# Antibody Fv design against an Actinomycetota polyketide cyclase

Target, a polyketide cyclase from Actinomycetota: MASLRHERQVDAPADFVWAVIRDPASIPAWFPGIVSCTVEGTRRTIRTATGLEIPEEILVSDALLRRFAYRITAPLYELHVGTIDVFALDSHSSLCVYGTTALPDTLALIVAGATKGALEEIARLAETSYHQATE

Starting Fv, numbered sequentially along each chain: VH: EVHLVESGGGLVQPGRSLRLSCAASGFEILLYNMHWVRQAPGKGLEWVSDIQAISDKPGYADSVKGRFTVSRDNAKNSLYLQMNSLRGEDTAIYYCAKNSPLLFGSDGLAMDVWGQGTTVTVSS VL: DIQMTQSPILLSASVGDRVTITCRASQSIGNYLNWYQQRTNGSPRLLIYAASKLQSGVPSRFSGSGSGTDFTLTINSLQPDDEADYYCQQSDVDFPWTFGAGTRLEIK

Modelled complex:
């Protein structure tokens, strides 16, 4: 079982980062390699650029804590939990943390590599939105 | 080093069957979409089949549907093409190819590594 | 199915020339288009992916452009070992993959 974590300081307030991720349907806009998804209640099915469809369950969407958590429910993972937490550092900056705990280890490491790229895109979108709002 | 080596080609009579193999090294075949592409003598390239990373969901060109079956054995790191009810128009060099993006890769889909091919001749 | 129309079928040029090969898709494919080179008795080799991105190890004299339905492969300053067949290929995951008929490039 692998448990991996990426962190990124973001030059935008926490609410700008949260706005990028809080809608489960937004994931194709910020997760590289995901091209589309469908959402029905707490269930989300993502589609990768390679054509793979992966069912997921939304576990947590807490706007007060700015925490989003989900799991892959496809049988290719014995266990998977993904978490995104957003912390205010000050009025102009935040820390975004993307964690992955999964089994088997090979698939966990592949997802954790992808989540690093996703974290960079989340930061870019939040910073772009903040810059535009403060012009 | 990333390598693909096809084998199993040969001369076969129409209506018979043949199984092609593609041995992969330097990468885990489970993690990539894999393809079969053929080239008839003096002709261009024709996509034949693919198999989706992880799920093993197959796809086929209309010209081979119902006759060909693609599969992989992840323990042997190998891709297979079972060709049944062979016809003269199946005569070609058959290439195995690896898709470039890893499972969550965001780069464009392309066949970035090719084998050297194995020749299938269907003749009376 | 998406049909790919490639032209010209045959192209003859000299070392140092700039050449272009065109490819037209029967419907919009965005940037889901690849270019391959195949030398005589060789396997295909990826040159360009996503319409315009250069594959690692491919010389910078190769470039790709276009989007939607019309695409172009350009070879600047033609070299002797560029003599080959060239194929475009649409890579939209929602469709069976298809190739153009190919362009034979001959060096005078």
């Amino acid at each position: 079982m692998a448990s991996l974590r990426h962190e990124r300081q973001v030059d935008a307030p926490a609410d700008f980062v949260w706005a990028v991720i809080r809608d489960p349907a937004s994931i194709p806009a910020w997760f590289p390699g995901i091209v589309s998804c469908t959402v029905e209640g707490t269930r989300r099915t993502i589609r990768t650029a390679t054509g793979l469809e992966i069912p997921e369950e939304i576990l947590v969407s807490d706007a007060l804590l700015r925490r989003f958590a989900y799991r892959i429910t496809a049988p290719l993972y014995e266990l998977h939990v993904g978490t995104i937490d957003v912390f205010a550092l000050d009025s102009h900056s935040s820390l975004c943390v993307y964690g992955t705990t999964a089994l088997p280890d090979t698939l966990a490491l592949i997802v954790a590599g992808a989540t690093k790229g996703a974290l960079e895109e989340i930061a870019r979108l939040a910073e772009t939105s903040y810059h535009q709002a403060t012009e | 080093e990333v390598h693909l080596v096809e084998s199993g080609g040969g001369l076969v009579q129409p209506g018979r069957s043949l199984r092609l193999s593609c041995a992969a090294s330097g990468f885990e075949i489970l993690l990539y979409n894999m393809h079969w592409v053929r080239q008839a003598p003096g002709k261009g390239l024709e996509w034949v089949s693919d198999i989706q990373a992880i799920s093993d969901k197959p796809g086929y060109a209309d010209s081979v549907k119902g006759r060909f079956t693609v599969s992989r054995d992840n323990a042997k790191n190998s891709l297979y093409l079972q060709m049944n009810s062979l016809r003269g128009e199946d005569t070609a060099i058959y290439y195995c190819a690896k898709n470039s993006p890893l499972l969550f890769g965001s780069d464009g889909l392309a066949m970035d590594v090719w084998g050297q091919g194995t020749t299938v001749t269907v003749s009376s | 199915d998406i049909q790919m129309t490639q032209s010209p079928i045959l192209l003859s040029a000299s070392v140092g020339d700039r050449v272009t090969i065109t490819c037209r898709a029967s419907q919009s494919i965005g940037n889901y288009l690849n270019w391959y080179q195949q030398r005589t008795n060789g396997s295909p080799r990826l040159l360009i992916y996503a319409a315009s991105k250069l594959q690692s190890g491919v010389p910078s004299r190769f470039s790709g452009s276009g989007s939607g339905t019309d695409f172009t492969l350009t070879i600047n300053s033609l070299q002797p070992d560029d003599e080959a067949d060239y194929y475009c290929q649409q890579s939209d995951v929602d469709f069976p993959w298809t190739f153009g008929a190919g362009t034979r490039l001959e060096i005078k």

Every structure and binding outcome described here was computed, not measured.

## 1. Heavy Leu103→Tyr

Heavy Leu103, in CDR-H3, rested against Ile110 in a target helix. Tyrosine was predicted to impair binding severely relative to the starting design, and the mutant had no reliable pose. A rigid ring with a polar tip may have fitted this hydrophobic spot poorly.

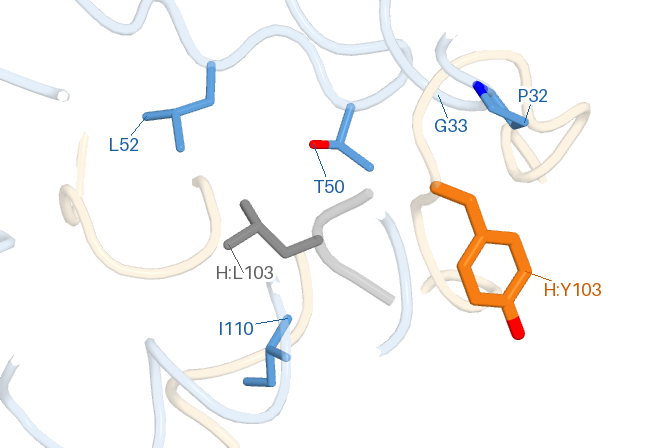
Heavy Leu103→Tyr overlaid on the earlier pose, with the old side chain gray, the new one orange, and target residues including Leu52 and Ile110 blue. Here and below, any dashes link polar atoms that lie close in one sampled model; the text goes by what most predictions agree on, which may be fewer bonds.

## 2. Heavy Ser55→His + Ser106→Pro

Heavy Ser55 in CDR-H2 grazed target Leu52, while heavy Ser106 in CDR-H3 lay against target Pro32. Together the substitutions were predicted to impair binding greatly. The complex could not be modelled confidently; proline may have distorted CDR-H3, but its effect was not separable from histidine's.

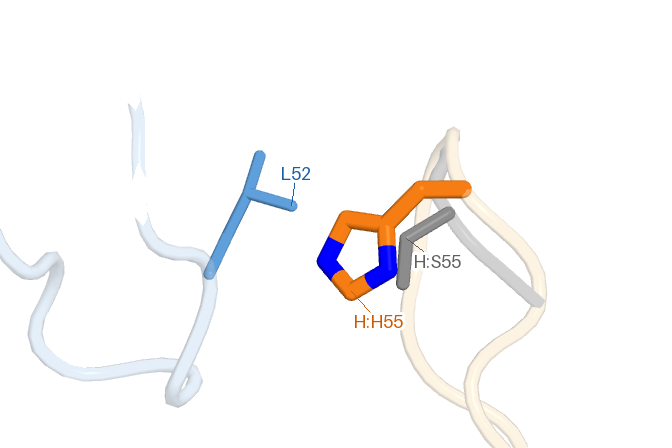
Heavy Ser55→His beside target Leu52, superimposed on the earlier pose.

## 3. Heavy Phe104→Ala + Leu109→Phe

In CDR-H3, heavy Phe104 nestled among target Phe31, Thr48, Ile54, Val111 and Ala114, and heavy Leu109 met the target's Ala49 and Thr50. This pair was predicted to impair binding sharply, leaving the pose uncertain. Alanine probably left a largely hydrophobic pocket empty, though the added bulk at 109 could also have mattered.

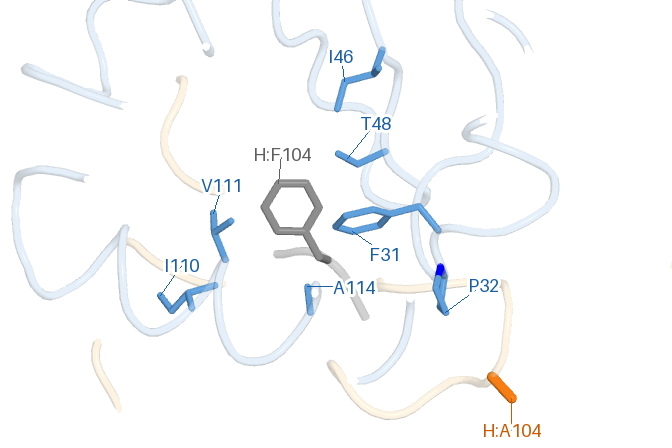
Heavy Phe104→Ala on the earlier pose, among target Phe31, Thr48, Val111 and Ala114.

## 4. Heavy Phe104→Trp

Here only heavy Phe104 changed, in its pocket between the target's strands and helix. Tryptophan was predicted to impair binding, though less drastically than the preceding mutants. No dependable pose emerged. Aromatic character alone was evidently insufficient, and the larger indole may have outgrown the space.

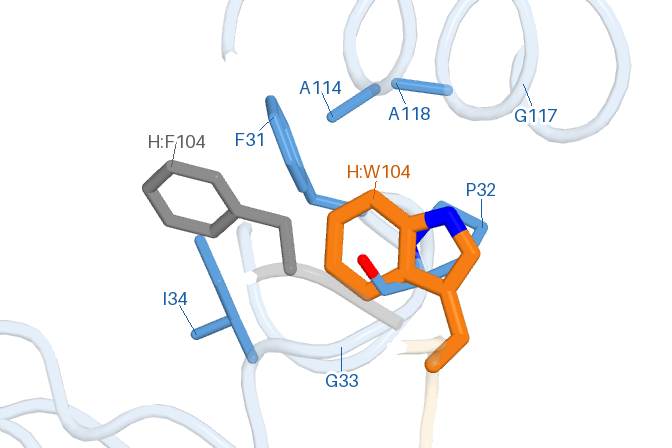
Heavy Phe104→Trp overlaid on the earlier pose near target Phe31, Ile34 and Ala114.

## 5. Heavy Gln52→Ser + light Val93→Glu

Heavy Gln52 in CDR-H2 hydrogen-bonded to the backbone of target Gly51 and leaned on target Leu52. Light Val93 in CDR-L3 skimmed the target's Arg47 and Ala49 to Gly51. The mutant was predicted to impair binding substantially and had no trustworthy pose. Serine may have been too short for the hydrogen bond, or glutamate costly to shield from water.

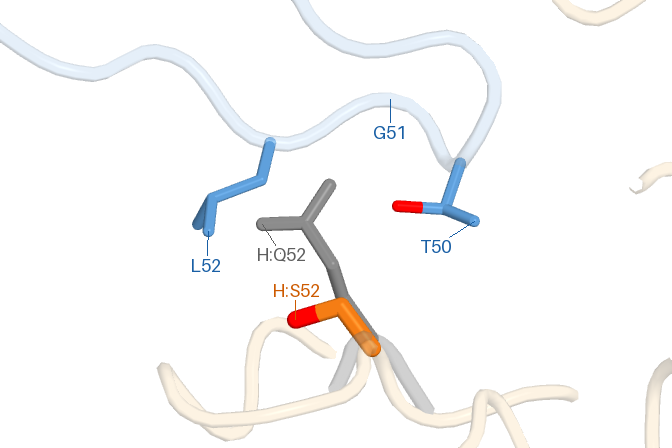
Heavy Gln52→Ser placed on the earlier pose by target Thr50, Gly51 and Leu52.

## 6. Heavy Phe104→Tyr + Ser106→Arg

Heavy Phe104 occupied the hydrophobic pocket, with heavy Ser106 nearby against target Pro32. Changing both was predicted to impair binding heavily, and the Fv's placement became unreliable. A buried hydroxyl without a partner or a long charged side chain beside the proline could each have been responsible.

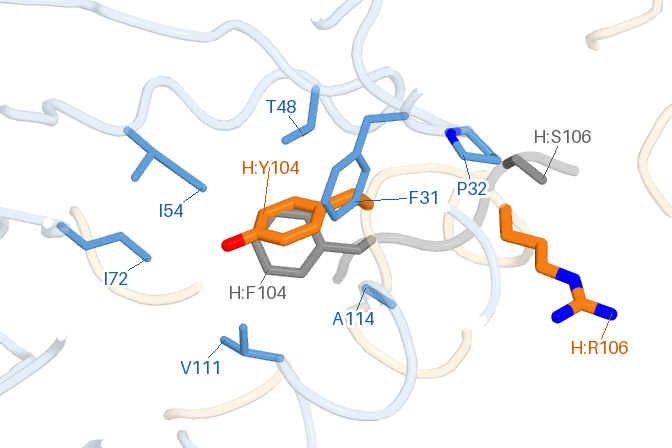
Heavy Phe104→Tyr + Ser106→Arg with target Phe31, Pro32, Thr48 and Val111.

## 7. Heavy Leu102→Gln + Phe104→Asn

Both old side chains reached the target helix, heavy Leu102 at Ile110 and heavy Phe104 at Val111 and Ala114. The two amides were predicted to impair binding by a wide margin. With no credible pose, the cause remained uncertain, but asparagine seemed ill suited to a nonpolar pocket. The starting design was still the best design so far.

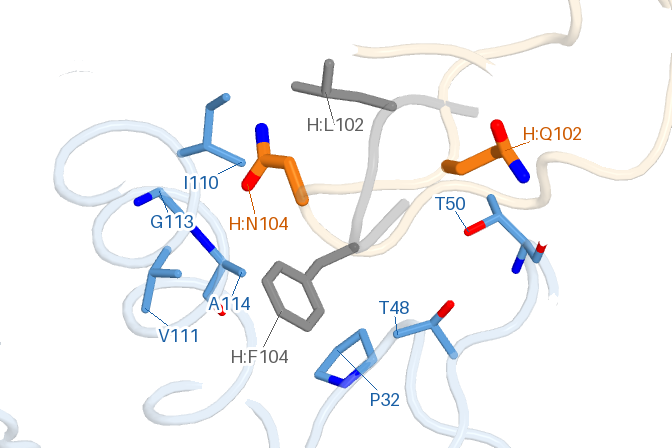
Heavy Leu102→Gln + Phe104→Asn superimposed on the earlier pose near target Ile110, Val111 and Ala114.

## 8. Heavy Ile54→Phe

Heavy Ile54 in CDR-H2 sat against target Leu52 and Leu76. Phenylalanine was predicted to improve binding and was carried forward. It kept both contacts and extended to Leu107 in the target helix, probably covering more of this leucine-rich patch. Elsewhere, light Val93 settled against target Gly51, while heavy Leu103 loosened from target Ile110.

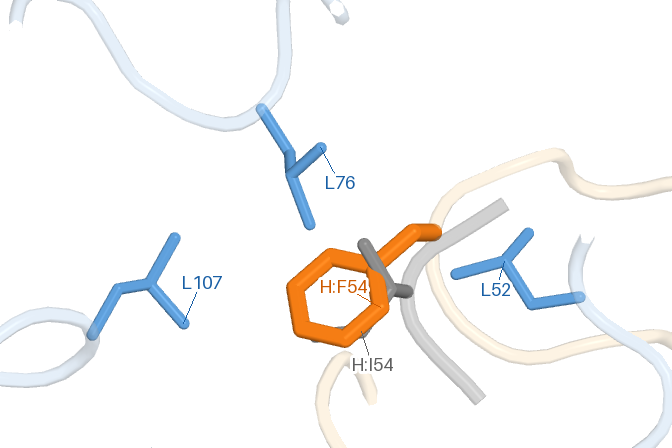
Heavy Ile54→Phe with target Leu52, Leu76 and Leu107.

## 9. Heavy Ala53→Gly + Leu103→Met

Heavy Ala53 in CDR-H2 brushed target Leu52, and heavy Leu103 now made only glancing contacts, including target Leu76 and Ile110. Compared with the best design so far, the mutant was predicted to impair binding greatly, and its pose was doubtful. Such light contacts did not explain this, although both substitutions could have added unwanted flexibility.

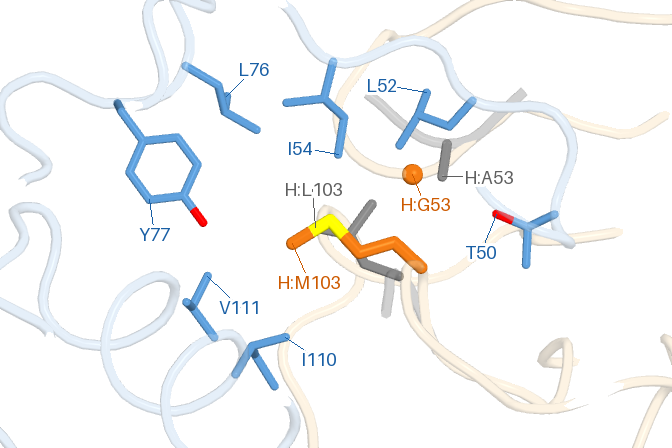
Heavy Ala53→Gly + Leu103→Met near target Leu52, Leu76 and Ile110.

## 10. Heavy Phe104→Tyr + Ser106→Phe

Heavy Phe104 still filled its pocket, and heavy Ser106 still adjoined target Pro32. This combination was predicted to impair binding severely, with no convincing pose. Tyrosine was shared with mutant 6, which cast suspicion on its hydroxyl, but both mutants also put a large residue at 106.

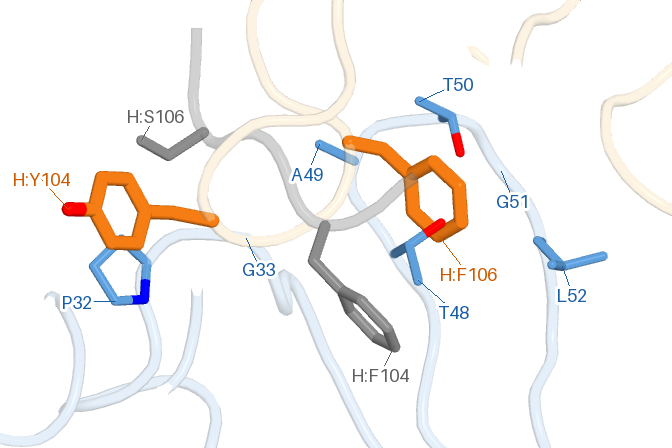
Heavy Phe104→Tyr + Ser106→Phe overlaid on the earlier pose near target Pro32, Thr48 and Thr50.

## 11. Heavy Gln52→Thr + Phe54→Leu

Heavy Gln52 bonded to the target's Gly51 backbone, and heavy Phe54 spanned target Leu52, Leu76 and Leu107. Shortening both was predicted to impair binding dramatically. The modelled complex was unreliable, perhaps because CDR-H2 lost polar and hydrophobic reach at once.

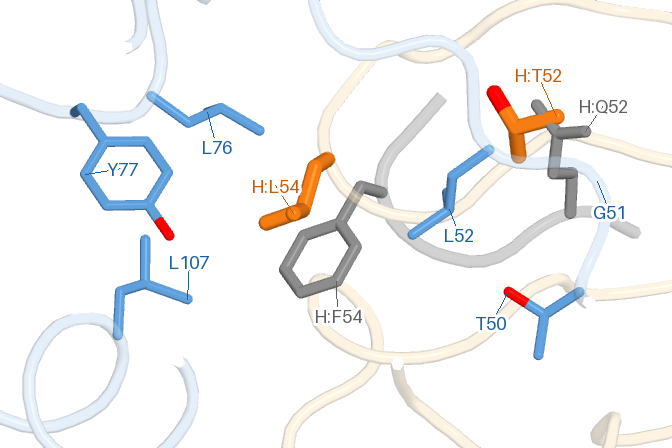
Heavy Gln52→Thr + Phe54→Leu beside target Gly51, Leu52, Leu76 and Leu107.

## 12. Heavy Ala53→Gln + Pro101→Ala

Heavy Ala53 only grazed target Leu52, as heavy Pro101 in CDR-H3 by now did target Thr50. The pair was predicted to improve binding, so both joined Phe54 in the best design so far. Heavy Gln53 hydrogen-bonded to target Thr50, heavy Ala101 remained marginal, and light Val93 packed against that same threonine. The new hydrogen bond was a plausible cause, but removing proline might also have relaxed CDR-H3.

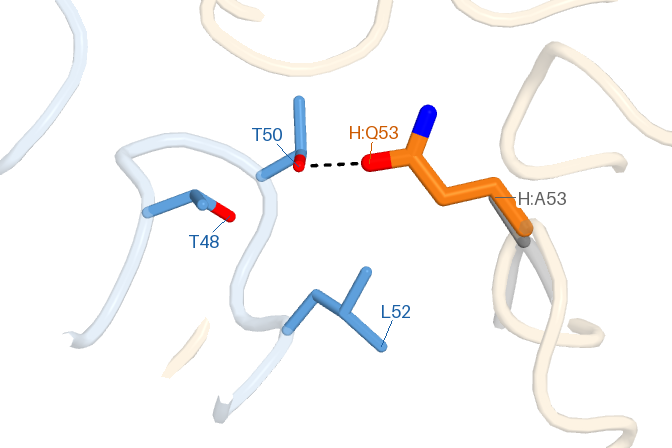
Heavy Ala53→Gln with target Thr48, Thr50 and Leu52.

## 13. Heavy Leu102→Tyr

Heavy Leu102 lay against target Ile110. Tyrosine was predicted to impair binding and was not kept. It lost the Ile110 contact and merely brushed target Thr50, suggesting that the bulky ring could not settle beside the helix.

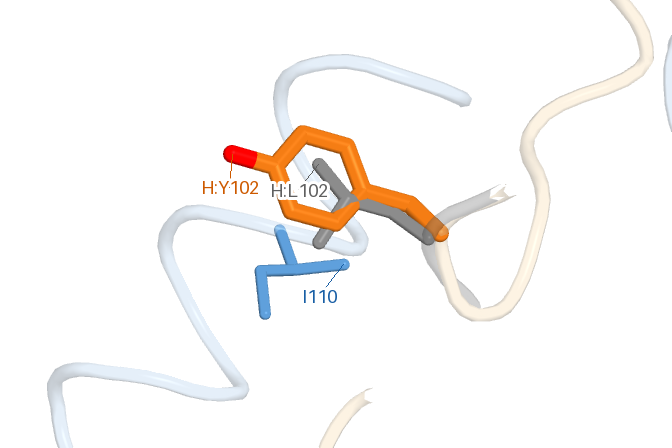
Heavy Leu102→Tyr and target Ile110.

## 14. Heavy Phe104→Val + light Val93→Gln

Heavy Phe104's pocket contacts now included target Ile46, and light Val93 rested on target Thr50. These substitutions were predicted to impair binding profoundly, and no reliable pose was found. Valine, though hydrophobic, was probably too short for the pocket, while glutamine may have disturbed the packing at Thr50.

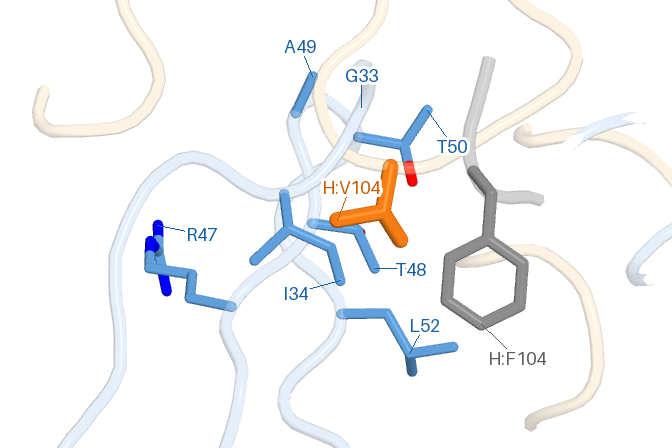
Heavy Phe104→Val laid onto the earlier pose near target Ile34, Thr48 and Thr50.

## 15. Heavy Leu31→Phe + Leu109→Met

Heavy Leu31 in CDR-H1 lightly touched target Leu107, and heavy Leu109 covered target Ala49 and Thr50. The mutant was predicted to leave binding essentially unchanged and was not adopted. Heavy Phe31 packed against target Thr106 and Leu107, whereas heavy Met109 kept only Thr50. The gain and loss may have cancelled, or both may have mattered little.

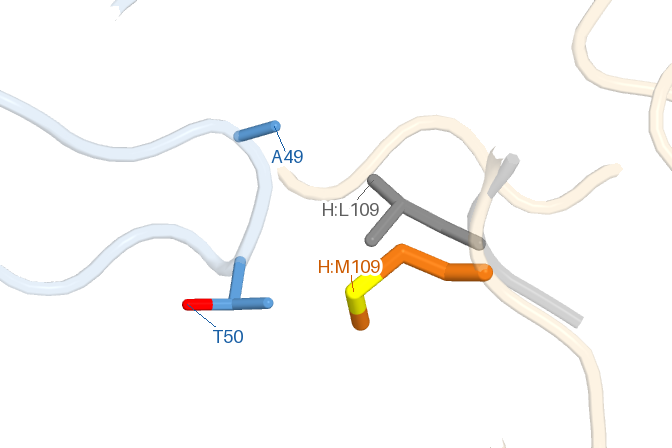
Heavy Leu109→Met next to target Ala49 and Thr50.

## 16. Heavy Leu102→Gly + light Tyr32→Asn

Heavy Leu102 contacted target Ile110, while light Tyr32 in CDR-L1 skimmed target Val35. Together the substitutions were predicted to improve binding, and both were retained. Heavy Gly102 just grazed target Thr50, and light Asn32 had no consistent target contact. However, heavy Leu103 now packed against target Leu76 and Ile110, and heavy Gln53 against target Leu52, although heavy Leu109 left target Ala49. Glycine may have let CDR-H3 reseat where tyrosine had not, but the light-chain change could equally have contributed.

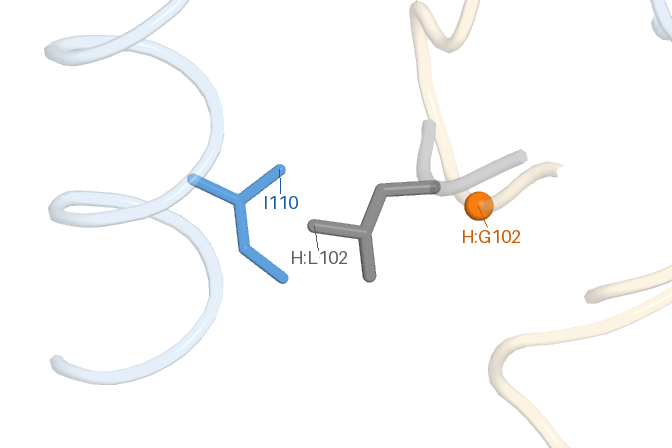
Heavy Leu102→Gly and target Ile110.

## The resulting design and what the target wants

Mutant 16 was the best design overall, carrying heavy Ala53→Gln + Ile54→Phe + Pro101→Ala + Leu102→Gly + light Tyr32→Asn. It had a confidently modelled interface and was predicted to improve binding greatly over the start.

Final Fv: VH: EVHLVESGGGLVQPGRSLRLSCAASGFEILLYNMHWVRQAPGKGLEWVSDIQQFSDKPGYADSVKGRFTVSRDNAKNSLYLQMNSLRGEDTAIYYCAKNSAGLFGSDGLAMDVWGQGTTVTVSS VL: DIQMTQSPILLSASVGDRVTITCRASQSIGNNLNWYQQRTNGSPRLLIYAASKLQSGVPSRFSGSGSGTDFTLTINSLQPDDEADYYCQQSDVDFPWTFGAGTRLEIK

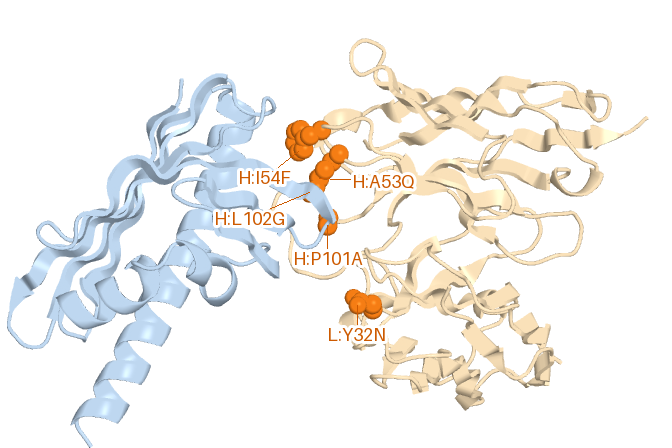
The whole final complex, with the target pale blue, the binder pale orange and the side chains that differ from the start as orange spheres.

The predictions favored hydrophobic side chains of the right size at the core. Heavy Phe104 filled the pocket formed by target Phe31, Ile34, Thr48, Ile54, Val111 and Ala114. Every mutant replacing it fared worse, although only tryptophan was tested alone. Heavy Phe54 outperformed isoleucine on the patch at target Leu76 and Leu107, while heavy 103, by Leu76 and Ile110, preferred leucine to tyrosine.

Around target Thr50 and Gly51, the models favored neutral amides. Heavy Asn33 and Gln52 hydrogen-bonded to the backbone there, and heavy Gln53 bonded to Thr50. Heavy Leu109 and light Val93 added nonpolar packing on that threonine, and light Asp94 formed a salt bridge with target Arg47. Asn33 and Asp94 were never varied.

The predictions argued against replacing heavy Phe104 or placing tyrosine at heavy 102 or 103. More tentatively, since these came only in pairs, they disfavored shortening heavy Gln52, making light 93 polar, or putting proline or bulky residues at heavy 106. Small residues at heavy 101 and 102 were compatible with the strongest predicted binding.